Q: What surface of the target does the binder cover?

A: The target is the delta subunit of Spiroplasma DNA-directed RNA polymerase. The binder, a nanobody, covers a mostly helical face with aromatic and acidic side chains, plus a neighbouring stretch of strand and loop. All structures and binding outcomes here are computed, not measured.

Q: I have the target as MQNETLIEIAYSFLCKKEKSSFNEIWTHVKKQCNISKENEEKFAGELYTGMILNANFFLKNDKFWYKRSEVSLEEIKEQLTRVEIPSNKEDE

The starting nanobody is QVQLVESGGGSVQAGGSLRLSCAASGQTLGISLYGWFRQAPGKEREGVAALWEALDRTYYADSVKGRFTVSLDNAKNTVYLQMNSLKPEDTALYYCAAGVRLSGDPLSPERYAYWGQGTQVTVSA

The two are predicted to dock like this:
Amino acid sequence: MQNETLIEIAYSFLCKKEKSSFNEIWTHVKKQCNISKENEEKFAGELYTGMILNANFFLKNDKFWYKRSEVSLEEIKEQLTRVEIPSNKEDE
Amino acid sequence: QVQLVESGGGSVQAGGSLRLSCAASGQTLGISLYGWFRQAPGKEREGVAALWEALDRTYYADSVKGRFTVSLDNAKNTVYLQMNSLKPEDTALYYCAAGVRLSGDPLSPERYAYWGQGTQVTVSA
Repeated sequence: MQNETLIEIAYSFLCKKEKSSFNEIWTHVKKQCNISKENEEKFAGELYTGMILNANFFLKNDKFWYKRSEVSLEEIKEQLTRVEIPSNKEDE
Repeated sequence: QVQLVESGGGSVQAGGSLRLSCAASGQTLGISLYGWFRQAPGKEREGVAALWEALDRTYYADSVKGRFTVSLDNAKNTVYLQMNSLKPEDTALYYCAAGVRLSGDPLSPERYAYWGQGTQVTVSA
């Protein structure tokens, strides 16, 4: 089973909801994939990282995950303006 | 990109309690792992407690289990370490750390990208 399969199952679950915590998504994915206890940390970490990098998922400041297509441009802009801007610390 | 500022350190007699705080600021979105580490003079830095926020899962070194509790206030982006039944061997500089990924030992310092400056805890006999 590859990270793509975990991501697809996670997205399918999120599509049934307005928003979801990572814990809810992970609990569903773990059950669907019958992931053993010794592999939980590995696959949960891979899923979390995959969700951060995947364009279909959006993590809001309330720590819930949303479908990116359902987040307005105004909400995205508002969230970006509330975050401290670190780019000045990466001067090259 | 993330700044961590510890507070709450100090001196206390054995058997006492202290609560450390770690305020996180900056680009904290996506931070999912917080850890507390400590370093006594002449010793290597060791993991004390960790919290994987996304799964609400905690981890403790055997030496502190039952005495220390890690927690997070998401509204304040502040991580706490409640230290009870303190012993002289708990004397150390305590560091807060933060990371994004969780693979490997959450009490291992290489899991963490961001570190605070530390707060001193001194426990007298």

How are residues identified?

A: Numbering is sequential along each chain, not by an antibody scheme. Changed residues are the binder's, and the residues they touch are the target's.

Q: Q27 in CDR1 rests on V83, while I31 grazes K63 and R101 in CDR3 grazes T49. Would Q27M+I31E+R101D help or hurt?

A: Hurt, by prediction. No reliable pose emerges. Two new acids may be unwelcome on a face already carrying glutamates, but no single change can be blamed. The start remains the incumbent, the best design so far.

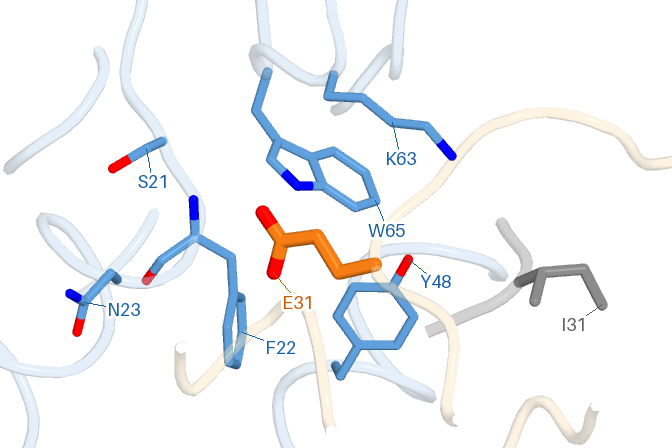
I31E on the starting pose near target F22, Y48 and K63, with the old side chain gray, the new one orange and target residues blue. The close-ups each come from a single predicted structure, whose polar contacts are dashed; some don't hold up in repeat predictions, and the text doesn't count them.

Q: L55 in CDR2 lies against F22, N23 and W26; V100 and L102 in CDR3 brush Y48 and G45. What happens with L55V+V100I+L102N?

A: Predicted binding stays level. V55 keeps only F22, I100 packs against Y48, and N102 skims G45 and T49. Lost and gained packing may cancel. The incumbent stays.

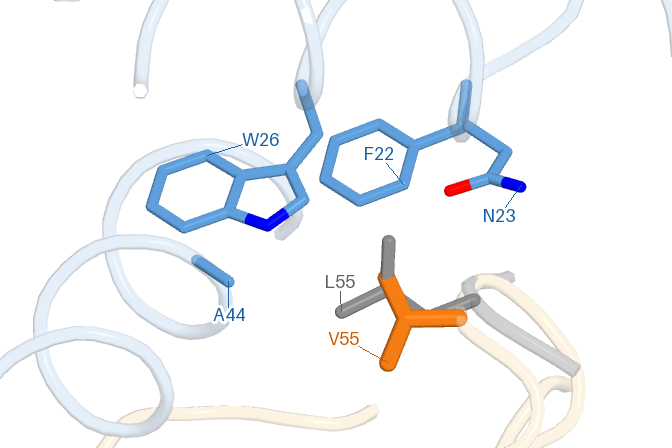
L55V near target F22, N23 and W26.

Q: L29 in CDR1 contacts L59, K60 and Q79. Evaluate L29A: better, worse or equivalent?

A: A better binder in the model, and the new incumbent. A29 gives up that packing and makes a backbone hydrogen bond to K63. The smaller side chain probably lets the loop settle against the target.

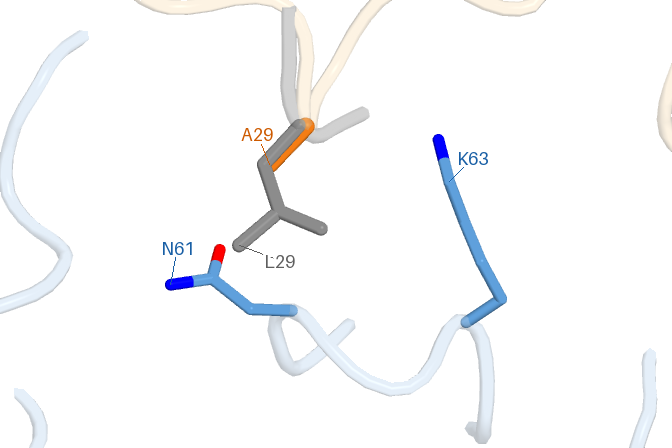
L29A near target N61 and K63, with the old binder laid onto the new pose.

Q: Besides that bond from A29, G30 grazes V83 and L102 lies on T49 and I85. Does A29L+G30S+L102F bind less or more avidly?

A: Far less avidly, as predicted, with no dependable pose. Restoring leucine plausibly undoes the gain at 29, though the other added bulk could contribute. The candidate is dropped.

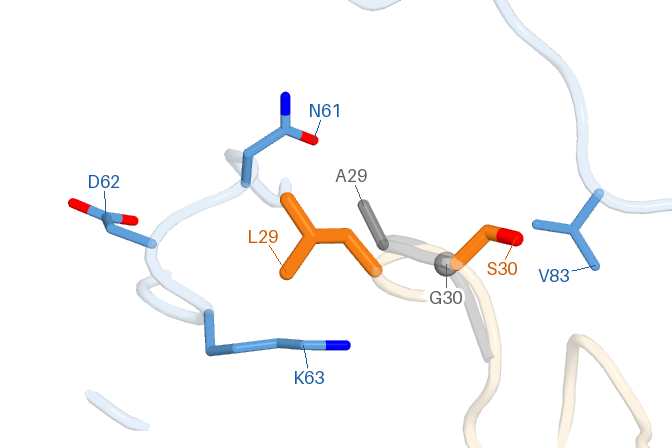
A29L and G30S on the earlier pose, near target N61, K63 and V83.

Q: G30 and L102 have those same contacts, and R111 in CDR3 just reaches P86. Would G30A+L102R+R111L mature affinity?

A: Yes, predicted affinity rises, and all three are kept. R102 forms a salt bridge with E41, packs against G45 and hydrogen-bonds to T49 through backbone. A30 brushes Y48 and L59, L111 has no lasting contact, and the binder's R101 now rests on T49. Charge pairing is an appealing explanation, but it is not isolated.

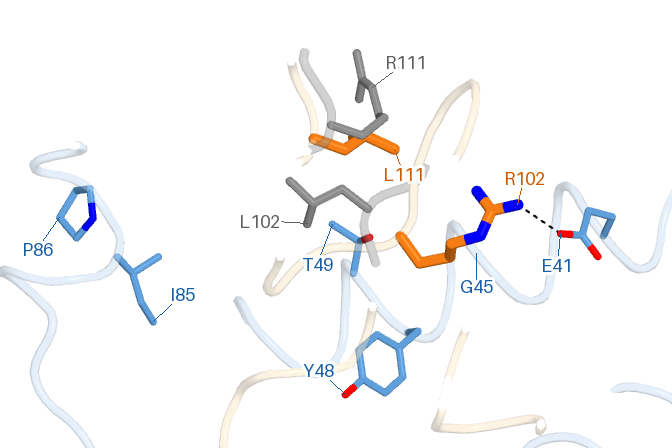
L102R and R111L with target E41, G45, T49 and P86.

Q: A29 now touches N61 as well as bonding to K63, S103 in CDR3 grazes T49, and L111 is free. Does A29L+S103G+L111R hurt?

A: Yes, it badly hurts predicted binding, leaving no trustworthy pose, and is discarded. Leucine at 29 again accompanies a large loss, which suggests crowding, although glycine could also loosen CDR3.

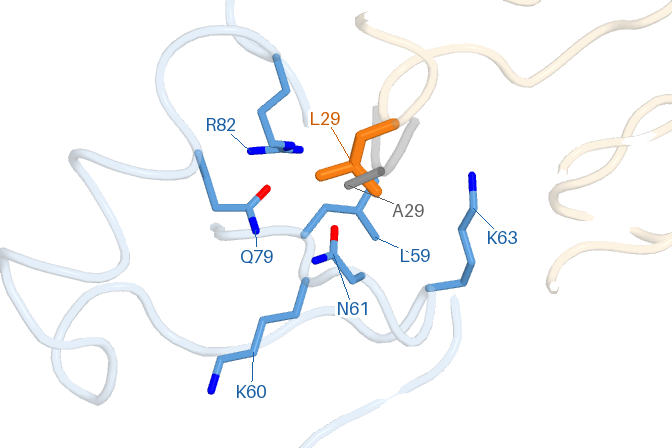
A29L near target L59, K60, N61 and K63.

Q: S32 in CDR1 sits against Y48, and R101 against T49 and L53. Would S32R+R101K help or hurt?

A: Hurt greatly, the model says; it cannot place this candidate with confidence. A long, charged arginine may not fit where serine meets the ring, though the lysine is not cleared. Neither is kept.

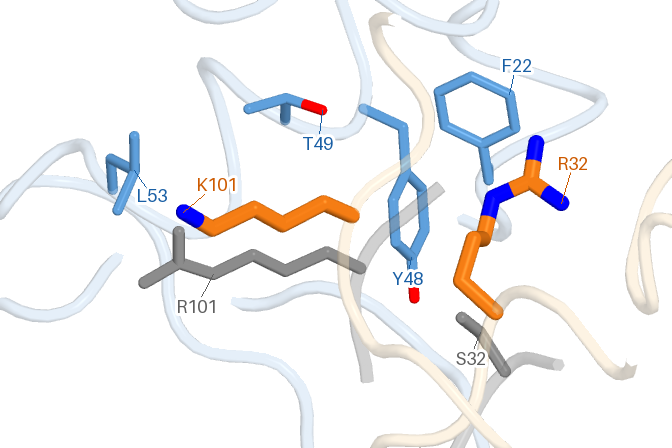
S32R and R101K near target Y48, T49 and L53.

Q: P109 in CDR3 has no steady partner. What happens with P109A?

A: Binding is expected to stay level. Alanine makes no lasting contact either, and the loop apparently tolerates losing proline's rigidity. The incumbent stands.

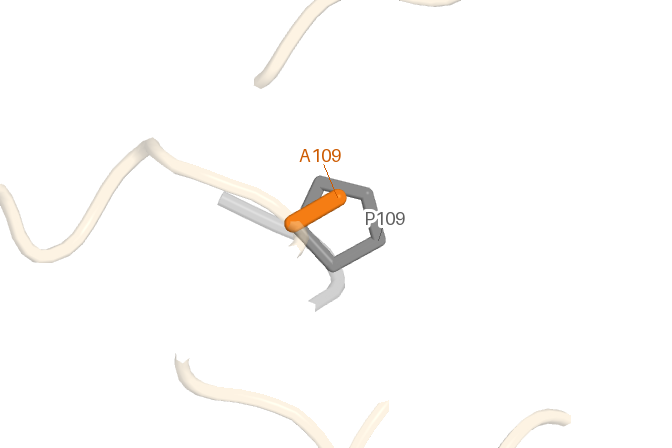
P109A, with no target residue close enough to draw.

Q: L55 still lies on F22, N23 and W26, R57 in CDR2 pairs with E41, and Y114 in CDR3 grazes E84. How does L55I+R57V+Y114S rate?

A: A much worse binder by prediction, with no convincing pose, so it is rejected. Valine cannot replace arginine's salt bridge, a likely cost, especially as valine at 55 was tolerated in an earlier combination.

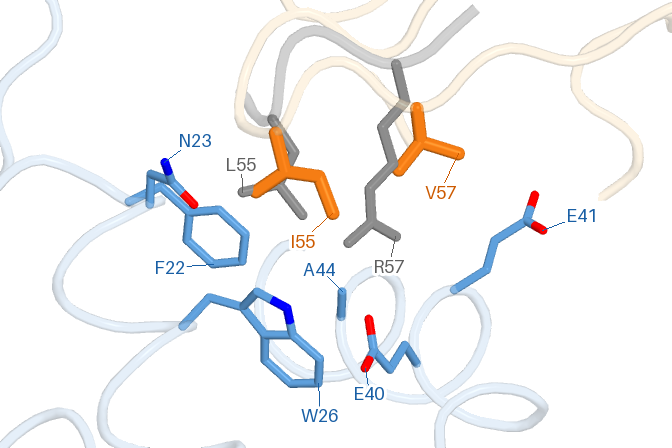
L55I and R57V near target F22, W26, E40 and E41.

Q: S32 meets Y48, E53 in CDR2 meets K63, and L55 is as before. Is S32W+E53V+L55Y more or less avid?

A: Far less avid in the prediction, and no firm pose appears. Two large rings may overfill occupied sites, while valine removes an acid beside a target lysine. The incumbent holds.

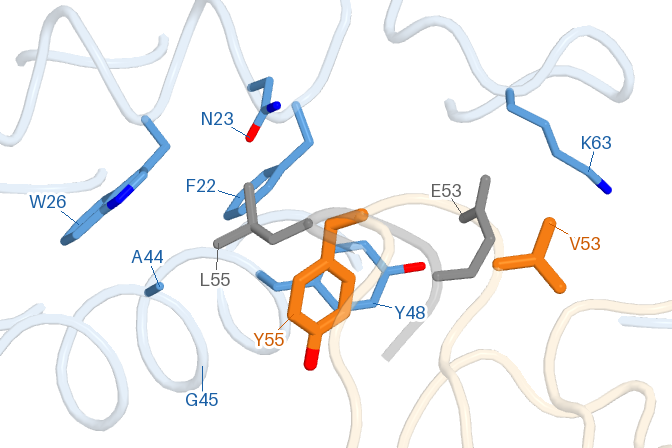
L55Y and E53V near target F22, W26 and K63.

Q: A54 in CDR2 touches F22 and Y48, and R101 touches T49 and L53. Is A54L+R101V affinity-maturing?

A: Yes, as modelled, and it becomes the incumbent. L54 keeps both aromatic partners, and V101 packs against Y48 and T49. The pose shifts: binder A29 gains L59, A30 gains a backbone hydrogen bond to Y48, and W52 trades F22 for E41, while A29 and I31 lose their backbone bonds to K63. Nonpolar side chains probably suit this aromatic patch, though the credit is shared.

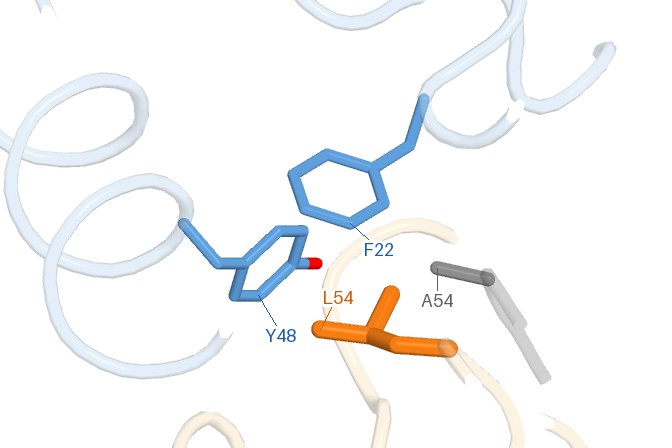
A54L beside target F22 and Y48.

Q: I31 skims Y48 and K63, W52 in CDR2 covers E41, A44 and G45, and R57 pairs with E40 and E41. Does I31F+W52H+R57N hurt?

A: Yes, predicted binding suffers greatly, with no credible pose. Small alanine and glycine leave a flat stretch of target helix that probably suits a broad tryptophan, and asparagine lacks arginine's charge. Nothing carries forward.

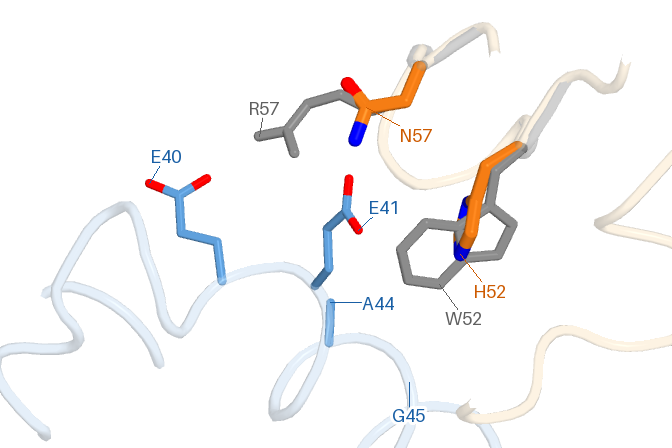
W52H and R57N on the earlier pose, near target E40, E41, A44 and G45.

Q: Neither P109 nor A113 in CDR3 holds the target. Would P109A+A113N help or hurt?

A: Neither, really, according to the model. Both replacements also lack steady contacts, which fits the flat result. The incumbent is retained.

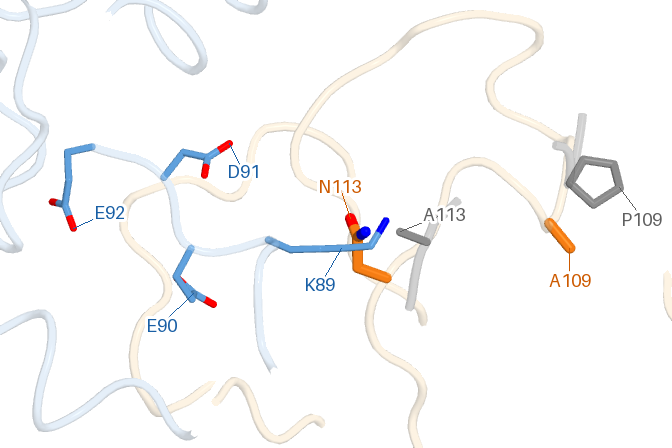
A113N and P109A with target residues K89 to E92.

Q: A30 has its backbone bond to Y48, and Y114 now has no regular partner. What happens with A30W+Y114W?

A: Predicted binding deteriorates. W30 keeps the bond and adds packing on I52 and L59, but the binder's V100 loses I52, and W114 finds no partner. The ring at 30 may displace a useful contact. The pair is set aside.

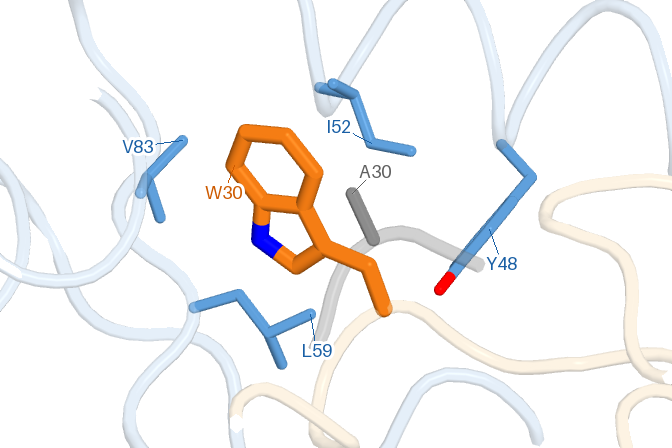
A30W near target Y48, I52 and L59.

Q: R57 bridges to E40 and E41, and V100 rests on I52. Is R57H+V100S better, worse or equivalent?

A: Far worse by prediction, and not adopted. H57 touches and hydrogen-bonds to E41, but both salt bridges go. S100 only brushes Y48. The binder's I31 regains its backbone bond to K63, apparently too little to offset the lost charge pairing and nonpolar packing.

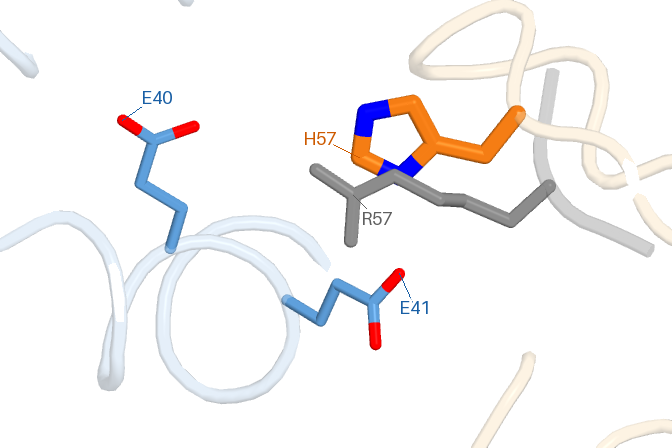
R57H beside target E40 and E41.

Q: The binder's Y59 in CDR2 packs against and hydrogen-bonds to E41, V101 lies on Y48 and T49, and Y114 is free. Does Y59E+V101T+Y114L bind less or more avidly?

A: Much less avidly, the model predicts. E59 and L114 have no steady contacts, and T101 keeps only Y48. The binder's V100 moves from I52 to Y48, and R102 stops packing on E41. Replacing tyrosine with an acid beside the target's glutamate is a plausible cause. The incumbent stays.

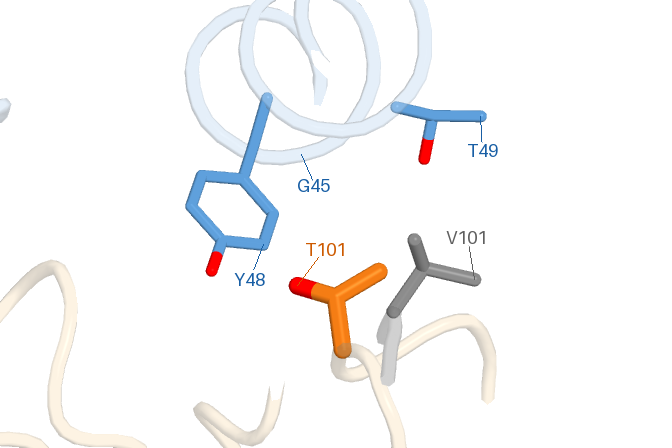
V101T near target G45, Y48 and T49.

Q: E110, L111 and A113 in CDR3 all lack stable contacts. Would E110S+L111Y+A113N mature affinity?

A: Yes, computed affinity improves, making this the incumbent. None of the new residues holds the target steadily; binder R57 gains packing on E41 while R102 loses it. The contacts do not explain the gain.

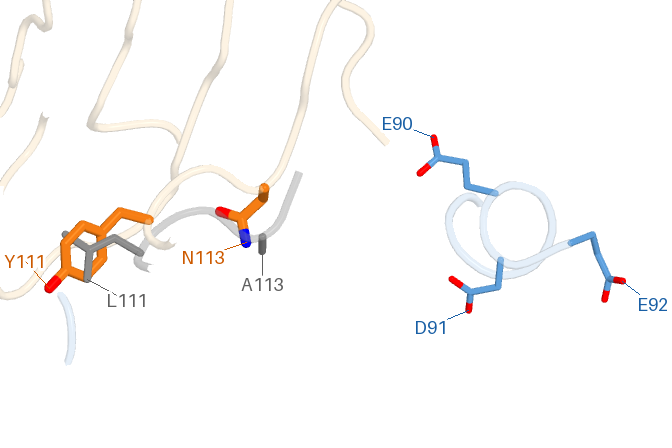
A113N and L111Y with target E90, D91 and E92.

Q: A29 lies against the target's L59 and N61, and the binder's Y59 still holds E41. Does A29Y+Y59Q hurt?

A: Yes, predicted binding falls sharply, and the candidate is dropped. Y29 adds K60 and Q79 to its partners, while Q59 loses E41. Bulk at 29 and losing tyrosine at 59 have both accompanied earlier losses, so either could be responsible.

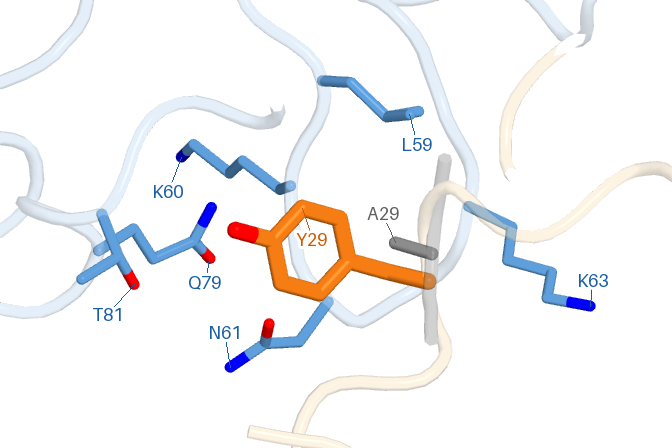
A29Y near target L59, K60, N61 and Q79.

Q: Which design is best overall?

A: The one carrying L29A+G30A+A54L+R101V+L102R+E110S+L111Y+A113N. It is predicted to bind far better than the start, with a confidently modelled interface.

Its sequence is QVQLVESGGGSVQAGGSLRLSCAASGQTAAISLYGWFRQAPGKEREGVAALWELLDRTYYADSVKGRFTVSLDNAKNTVYLQMNSLKPEDTALYYCAAGVVRSGDPLSPSYYNYWGQGTQVTVSA

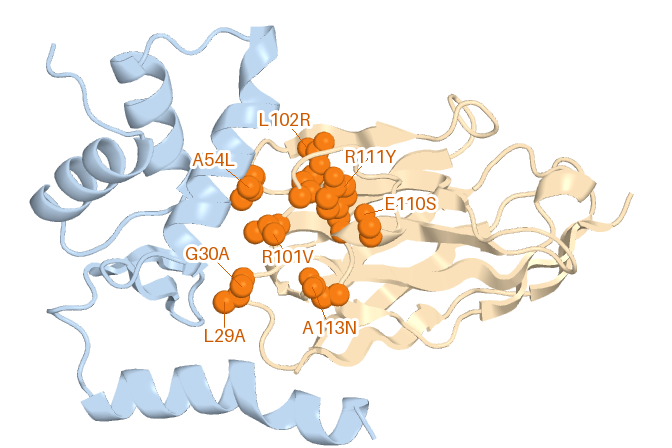
The final complex, with the target pale blue, the binder pale orange and side chains that differ from the start as orange spheres.

Q: What does this target want from a binder?

A: The predictions favor small CDR1 residues: alanine at 29 against the target's L59 and N61, and alanine at 30 and serine at 32 against Y48. Only L29A improves the prediction as a lone change, so the other preferences are inferred from combinations.

They also favor nonpolar cover for the helical face: binder W52 over A44 and G45, L54 on F22 and Y48, L55 on W26, V100 on I52, and V101 on Y48 and T49. The target's E40 and E41 suit positive charge and hydrogen-bond donors, with binder R57 pairing with both and R102 and Y59 engaging E41. Binder E53 complements the target's K63.

The models argue against bulk at binder positions 29, 30 and 32, against removing R57 or Y59, and against placing acids beside the target's glutamates. Extra contacts alone do not ensure better predicted binding.